Interviewer: The target is a thioesterase from Xanthomonadales: MPVRWRDLDAFNHVNNSKYLSYLEEARLHWMLTVPGMGMDDHVAPVVAAAQLNYRRPITWPSEVVIELFVERLGNTSLTVGHRIVDAKDPQALYCDGHVIMVWIDRESGAAAPLPRPVRDACRAQ

The starting design is a 76-residue minibinder: SKLLARYFFDENEPGIGYLIPNTPEGERLFRAFRRQLRRLNASGLSAAEKARIRARLARRYRRRVRRILERARRAQ

The predicted pose of the binder on its target:
Amino acid sequence: MPVRWRDLDAFNHVNNSKYLSYLEEARLHWMLTVPGMGMDDHVAPVVAAAQLNYRRPITWPSEVVIELFVERLGNTSLTVGHRIVDAKDPQALYCDGHVIMVWIDRESGAAAPLPRPVRDACRAQ
Amino acid sequence: SKLLARYFFDENEPGIGYLIPNTPEGERLFRAFRRQLRRLNASGLSAAEKARIRARLARRYRRRVRRILERARRAQ
Repeated sequence: MPVRWRDLDAFNHVNNSKYLSYLEEARLHWMLTVPGMGMDDHVAPVVAAAQLNYRRPITWPSEVVIELFVERLGNTSLTVGHRIVDAKDPQALYCDGHVIMVWIDRESGAAAPLPRPVRDACRAQ
Repeated sequence: SKLLARYFFDENEPGIGYLIPNTPEGERLFRAFRRQLRRLNASGLSAAEKARIRARLARRYRRRVRRILERARRAQ
């Protein structure tokens, strides 16, 4: 059979889609847990950059844990590191990487300081 | 670096994640929840019965996690 979209390519696309979907959901859920988030309608986060390193494919069915952590806390930006590990074996790393989030003033489009609730949630204890 | 959150995802429930609190109490709660899910998944119950029970377990788990997070917030 001539090359149709290869099963390997389709398989890789599905895996990448699941990784991206899981990471996006985790970030959304985290922000929803931050006290006072959404009180300032004048600023909004945008994803400025993302880096993902696919270490091992996740086989189906699977149980995974996504870890989010602060890699860098800036004035207008936050670098959120990610790790996706097996739920039964935290040494089994499926994916790591980071996302750079920037807060934008909705009216001007300019970068704005992180909302106080976000900064407070990201400070070292 | 500071851990912001941990989320558990079960491929049997696409698009649904469960927050794992970063406290010893939260860890114990999560482990118990996972044991309940594993027992349910291994049961001979129908898919519809499993879905109903899973929803009940998830609601209880999320409620208890909220209480853990609220207590941690008040202690700050």

Where do they meet?

Designer: The binder's first strand pairs with the target strand around V64 to V70. Its side chains reach a target helix carrying Y22, A26, H29 and W30, while binder R34 meets target E63. All structures and binding outcomes here are computed predictions, not measurements.

Interviewer: The starting design is our parent until a variant improves on it. Take L4->S, R6->K, Y7->I and R34->Y together. L4 nestles among target W30, L68, F69, V70 and C122, R6 touches target E67, Y7 lies against target A26 and H29, and R34 forms a salt bridge with target E63. Does this qualify as a predicted improvement?

Designer: It doesn't; predicted binding falls steeply, and no reliable bound structure emerges. Serine in leucine's greasy pocket is a plausible cause, but the mutations can't be separated.

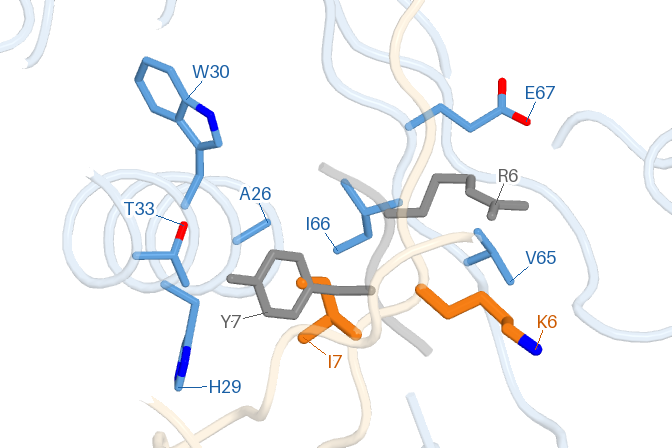
Y7->I and R6->K near target H29, W30 and E67, with old side chains gray, new ones orange and target residues blue. Throughout, dashed lines are the polar contacts of just the one model drawn; the text counts only contacts that most of the models share.

Interviewer: Now L4->N, Y7->Q, F8->L and F9->W. Besides those L4 and Y7 contacts, F8 rests on target E63 and A87, and F9 on target Y22, E25 and I66. How would you classify the prediction?

Designer: Strongly affinity-reducing in the model, with the binder's placement uncertain. Polar replacements at 4 and 7 may together remove too much hydrophobic surface.

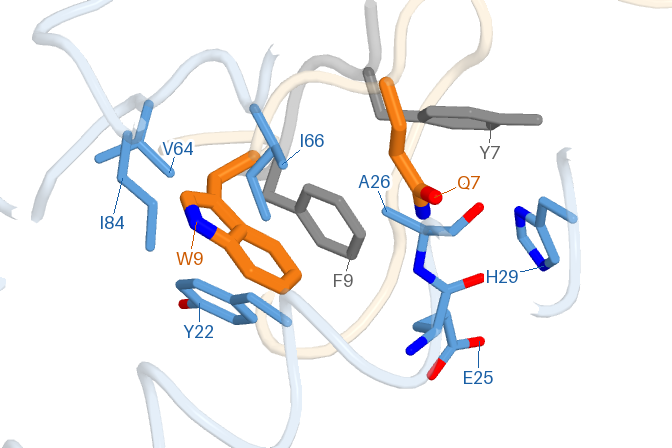
F9->W and Y7->Q, overlaid on the parent's pose, near target Y22, A26 and H29.

Interviewer: L3 only grazes target E67, L68 and F69. How does predicted binding shift with L3->V?

Designer: It hardly shifts. Valine still brushes target L68 and F69. It suits a strand, and this side chain probably has little binding work to do.

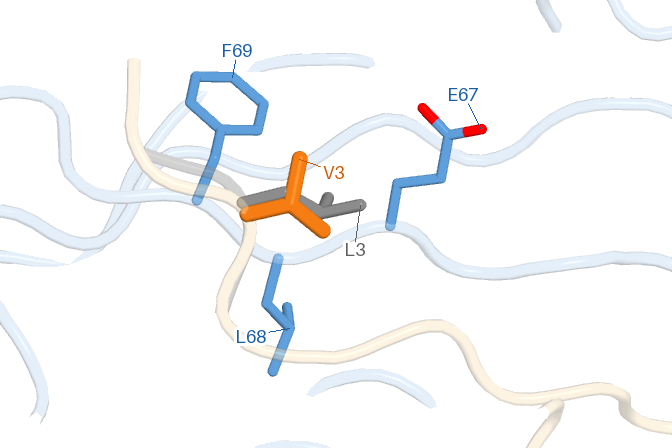
L3->V beside target E67, L68 and F69.

Interviewer: S1 sits against target F69. Any predicted penalty from S1->Y?

Designer: None is predicted, and no bonus either. Tyrosine touches target F69 and E71, but at the chain's tip it may be too exposed to matter.

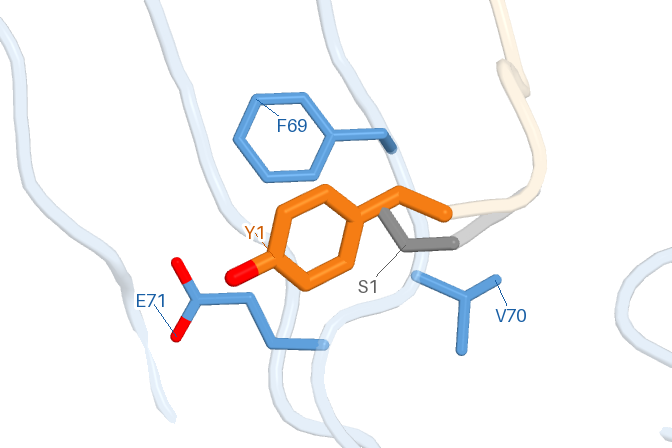
S1->Y beside target F69, V70 and E71.

Interviewer: Try K2->A, Y7->T, D10->Y and E11->L. K2 hydrogen-bonds to the target backbone at V70, A121 and R123, Y7 lies on the target helix, and D10 sits near the like charge of target E63. E11 forms a salt bridge with target K18, hydrogen-bonds to target Y22 and contacts target W60 to S62. Does the model count this as a gain?

Designer: No, predicted binding goes down, and there is no dependable pose to inspect. Shrinking residues 2 and 7 could loosen the strand, though neither is tested separately.

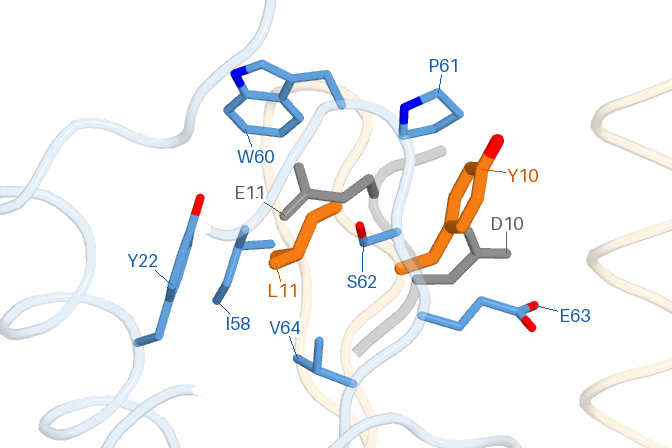
E11->L and D10->Y near target Y22, W60 and E63.

Interviewer: What about E11->S alone, replacing that same partner of target K18 and Y22? Enhancing, reducing or neutral in the model?

Designer: Predicted to enhance affinity, so it becomes the parent. Serine gives up the bonds to target K18 and Y22, but keeps the contact with target W60 and the backbone pairing with target S62, and adds a hydrogen bond to that backbone. A small polar group probably fits here without the cost of partly burying a charge.

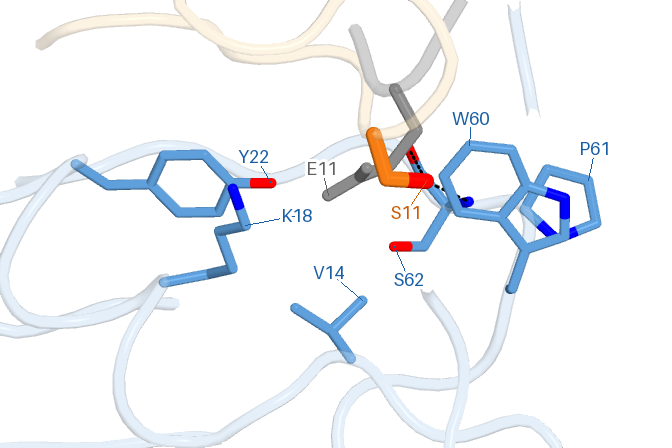
E11->S near target K18, Y22, W60 and S62.

Interviewer: L4 fills the space by target W30, L68, F69 and V70. Which way does the prediction move with L4->W?

Designer: Predicted binding moves downward. Tryptophan also reaches target V80, C122 and Q125, but binder K2 loses its backbone pairing with target V70. The large ring seems to pry the strand's end away.

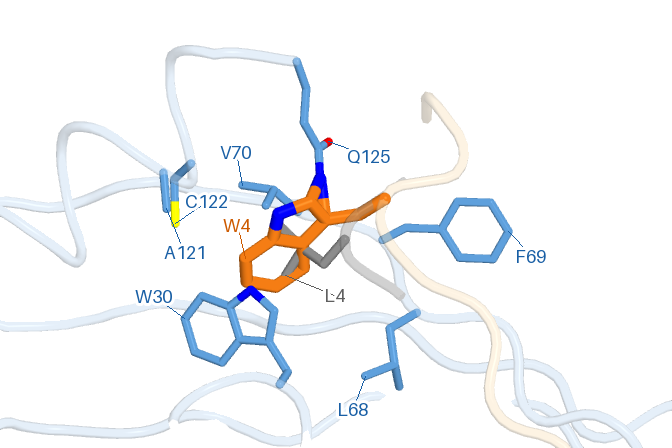
L4->W among target W30, L68, V70 and C122.

Interviewer: Back to L3, with its glancing contact along target E67 to F69. Is L3->P expected to cost anything?

Designer: Yes, there is a predicted penalty. Proline stays on the fringe, yet binder K2 again comes away from target V70. Since valine is tolerated, the likely trouble is the backbone: proline restricts its shape and has no amide hydrogen.

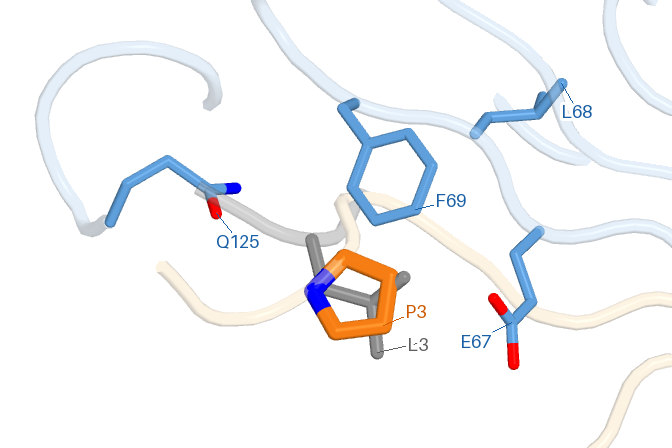
L3->P beside target E67, L68, F69 and Q125.

Interviewer: Y7 contacts target A26 and H29 and hydrogen-bonds to the backbone of target W30. Does Y7->E earn a place on predicted binding?

Designer: It doesn't; predicted binding is flat. Glutamate keeps both contacts and the strand pairing with target I66, and hydrogen-bonds to target H29 instead. That may offset the missing ring, so the earlier losses can't simply be blamed on removing tyrosine.

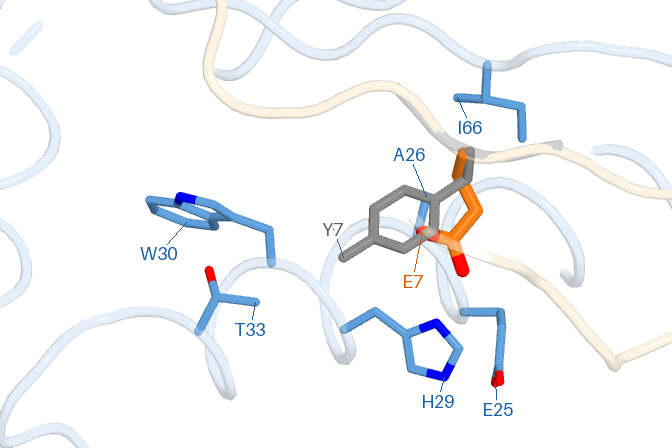
Y7->E near target A26, H29 and W30.

Interviewer: Consider A5->L, G17->A, L19->Y and R34->Q. A5 touches target W30, G17 skims target E25, L19 has no consistent partner, and R34 meets target E63 and A87. What is the predicted class?

Designer: Affinity-reducing, as modelled. Leucine adds contact with target H29 and tyrosine grazes it, while alanine makes no lasting contact and glutamine loses the salt bridge. Binder Y7 also loses its bond to target W30, and binder S11 its contact with target W60. Crowding by the helix is possible, but unproven.

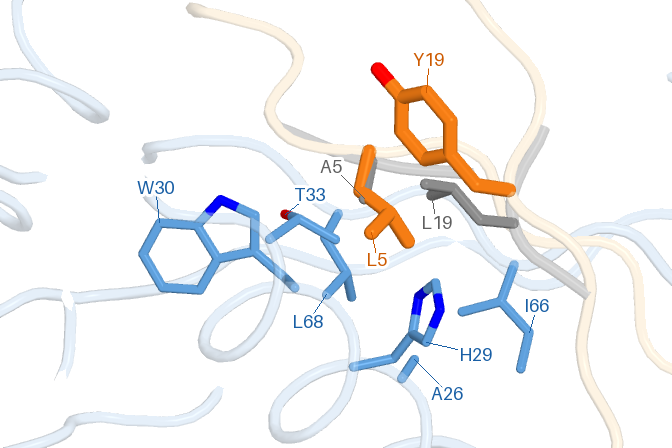
A5->L and L19->Y near target H29 and W30.

Interviewer: With G17 just skimming target E25, does G17->N move predicted binding?

Designer: Not appreciably. Asparagine skims it too, and binder L19 now touches target H29. Asparagine can adopt many of glycine's turn shapes, so the loop may behave much as before.

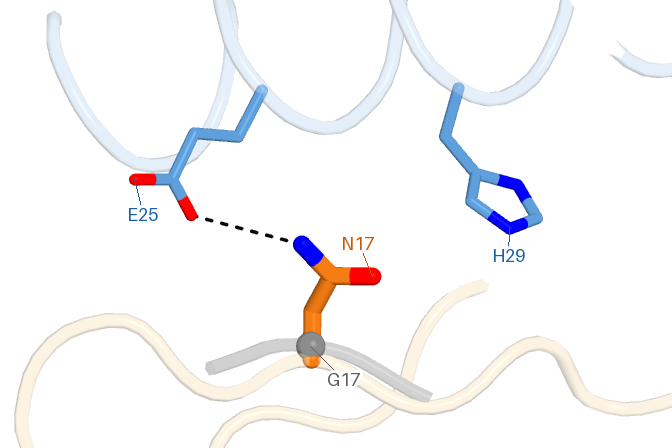
G17->N near target E25 and H29.

Interviewer: R73, in the binder's second helix, leans on target P35. Is there a modelled cost to R73->N?

Designer: Neither a cost nor a gain is predicted. The shorter asparagine scarcely reaches target P35, which suggests that this outlying contact contributes little.

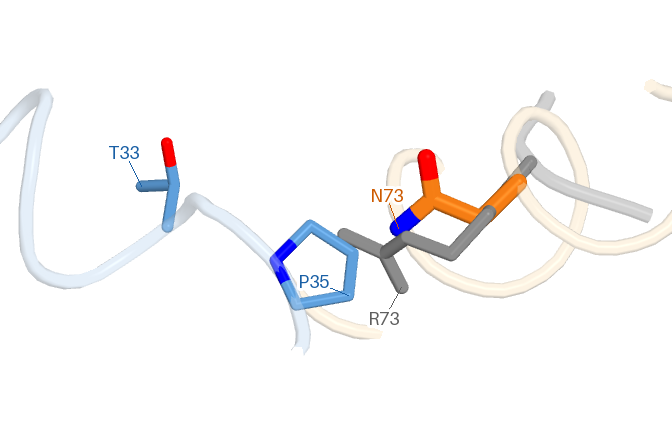
R73->N near target T33 and P35.

Interviewer: R34 has its salt bridge to target E63 and rests on target A87. Does R34->M make the cut as a predicted gain?

Designer: No, predicted binding stays level. Methionine only brushes target E63, and binder Y7 trades its hydrogen bond to target W30 for one to target E25. The salt bridge looks dispensable, perhaps because water competes for both charges.

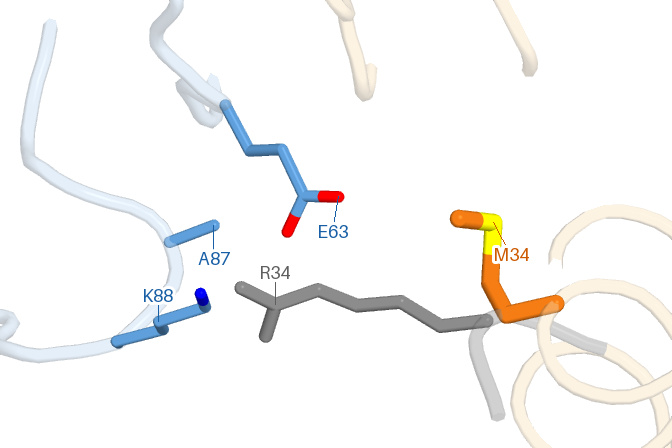
R34->M near target E63, A87 and K88.

Interviewer: And G17->P, at the glycine that hardly reaches target E25? How does the model class it?

Designer: As affinity-enhancing, and this predicted gain gives us a new parent, carrying S11 and P17. Proline settles against target E25, binder S11 against target S62 and binder L19 against target H29, though binder A5 leaves target W30. Asparagine also brings the L19 contact without a gain, so proline's own packing or its stiffening of the loop is the likelier explanation.

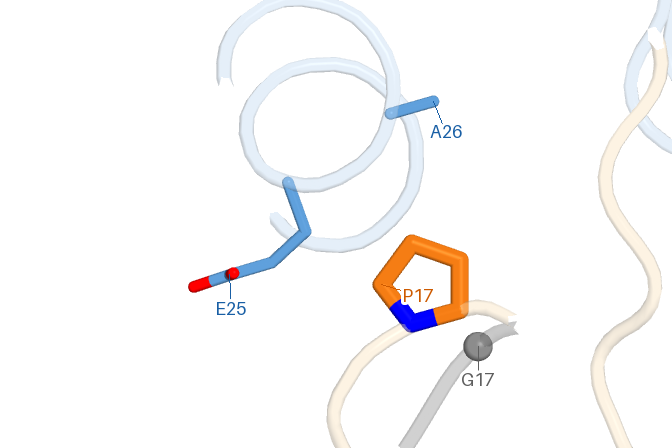
G17->P beside target E25 and A26.

Interviewer: P14, in that loop, makes no regular contact with the target. Where does P14->Y take predicted binding?

Designer: It stays about where it is. Tyrosine reaches target K18, but the new contacts of binder S11 and L19 disappear. The changes may cancel.

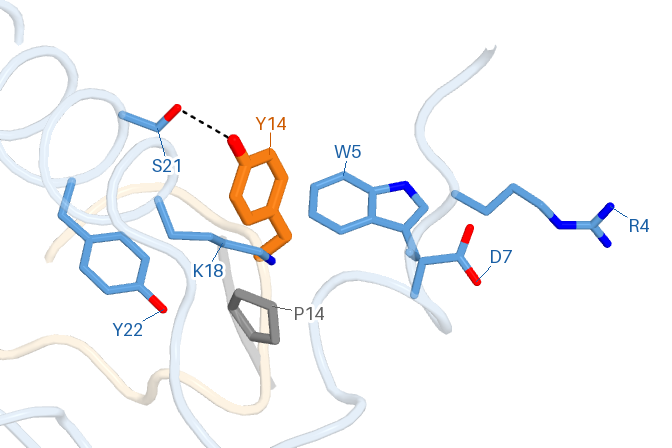
P14->Y near target K18, S21 and Y22.

Interviewer: Take S1->Y, A5->E, F8->L and S11->M. S1 touches target F69 and bonds to the backbone of target V70, A5 pairs with target L68, F8 rests on target E63 and A87, and S11 bonds to target W60 and S62. Any penalty in the prediction?

Designer: Yes, a large predicted one. Tyrosine and leucine make only faint contacts, and glutamate lies against target W30. Methionine reaches target Y22 and V64, but of serine's hydrogen bonds keeps only the backbone pairing with target S62. S1->Y is harmless alone on an earlier parent, so I suspect the others: a charge against a hydrophobic ring, a missing aromatic, or bulk at 11.

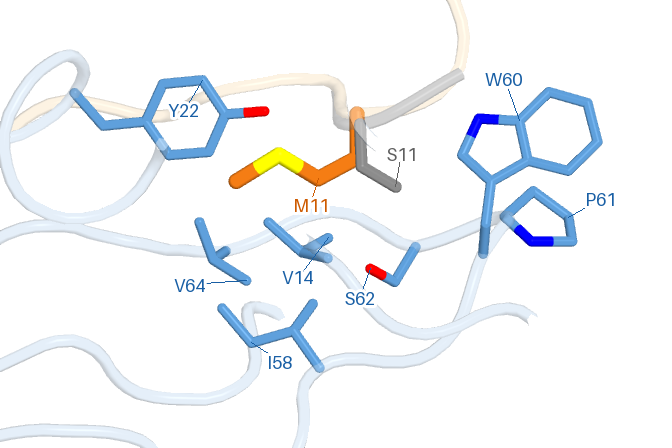
S11->M near target Y22, S62 and V64.

Interviewer: R34 still meets target E63 and A87. Does R34->M qualify as a predicted improvement on the P17 parent?

Designer: It doesn't; predicted binding is essentially unchanged. Methionine now lies against target E63, and binder R38 touches target K88, while binder L19 leaves target H29. Packing apparently can stand in for the charge pair.

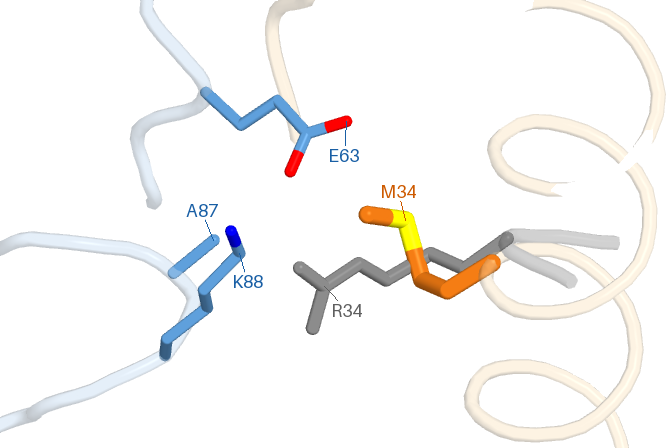
R34->M beside target E63, A87 and K88.

Interviewer: F9 sits against target Y22 and I66. How would you class F9->Y on predicted affinity?

Designer: Neutral, in the model. Tyrosine keeps the contact with target Y22 and the backbone pairing with target V64, but loses target I66. The shared ring probably does the work, and the hydroxyl finds no partner.

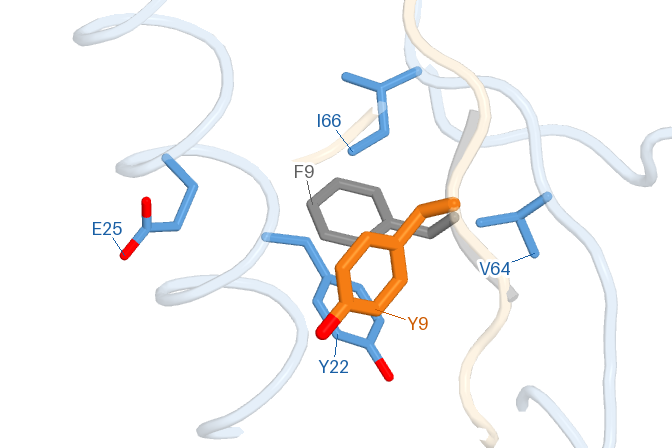
F9->Y near target Y22, V64 and I66.

Interviewer: Now K2->Q, E13->D, I16->A and R34->W. K2 pairs with target V70 and touches target C122, E13 has no settled contact, I16 grazes target E25, and R34 meets target E63 and A87. How does predicted binding shift?

Designer: It shifts upward in the prediction, and all of them are kept. Glutamine retains the pairing with target V70 and hydrogen-bonds to the target backbone at A121, C122 and A124. Tryptophan hydrogen-bonds to target E63 and spreads over it and target A87 and K88. Binder D13 and A16 remain peripheral. Glutamine's amide suits exposed backbone, and tryptophan offers both a donor and a broad face, so those are the likely contributors, though neither is isolated.

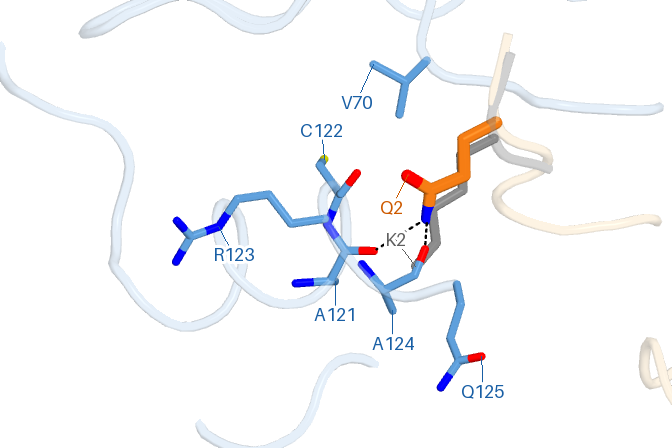
K2->Q near target V70, A121, C122 and A124.

Interviewer: Which design is best overall?

Designer: That one, combining K2->Q, E11->S, E13->D, I16->A, G17->P and R34->W. Its interface is confidently modelled, and it is predicted to bind far better than the start.

Its sequence is: SQLLARYFFDSNDPGAPYLIPNTPEGERLFRAFWRQLRRLNASGLSAAEKARIRARLARRYRRRVRRILERARRAQ

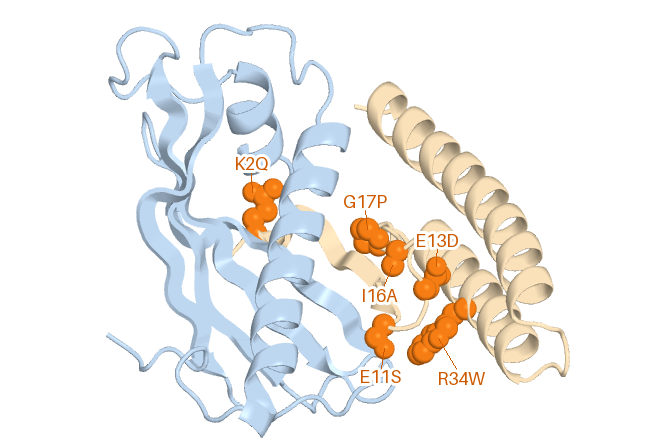
The whole final complex, with the target pale blue, the binder pale orange and side chains that differ from the start as orange spheres.

Interviewer: So what does this target want from a binder?

Designer: The predictions favor an unbroken binder strand paired with target S62 to V70. Along it, they favor a medium hydrophobic residue at binder position 4 for the pocket by target W30 and L68, and a small polar one at 11 for the backbone of target S62. Either phenylalanine or tyrosine serves at 9 against target Y22, and either tyrosine or glutamate at 7 against target H29. The best design also keeps A5 and F8, which are only ever changed in groups.

Beyond the strand, the predictions favor proline at binder position 17 against target E25. Glutamine at 2 and tryptophan at 34 are supported only as part of a combination. They disfavor proline at 3, tryptophan at 4, and combinations that strip several of the strand's hydrophobic side chains. An extra contact or a salt bridge is not enough in itself, and the strand pairing appears to come first.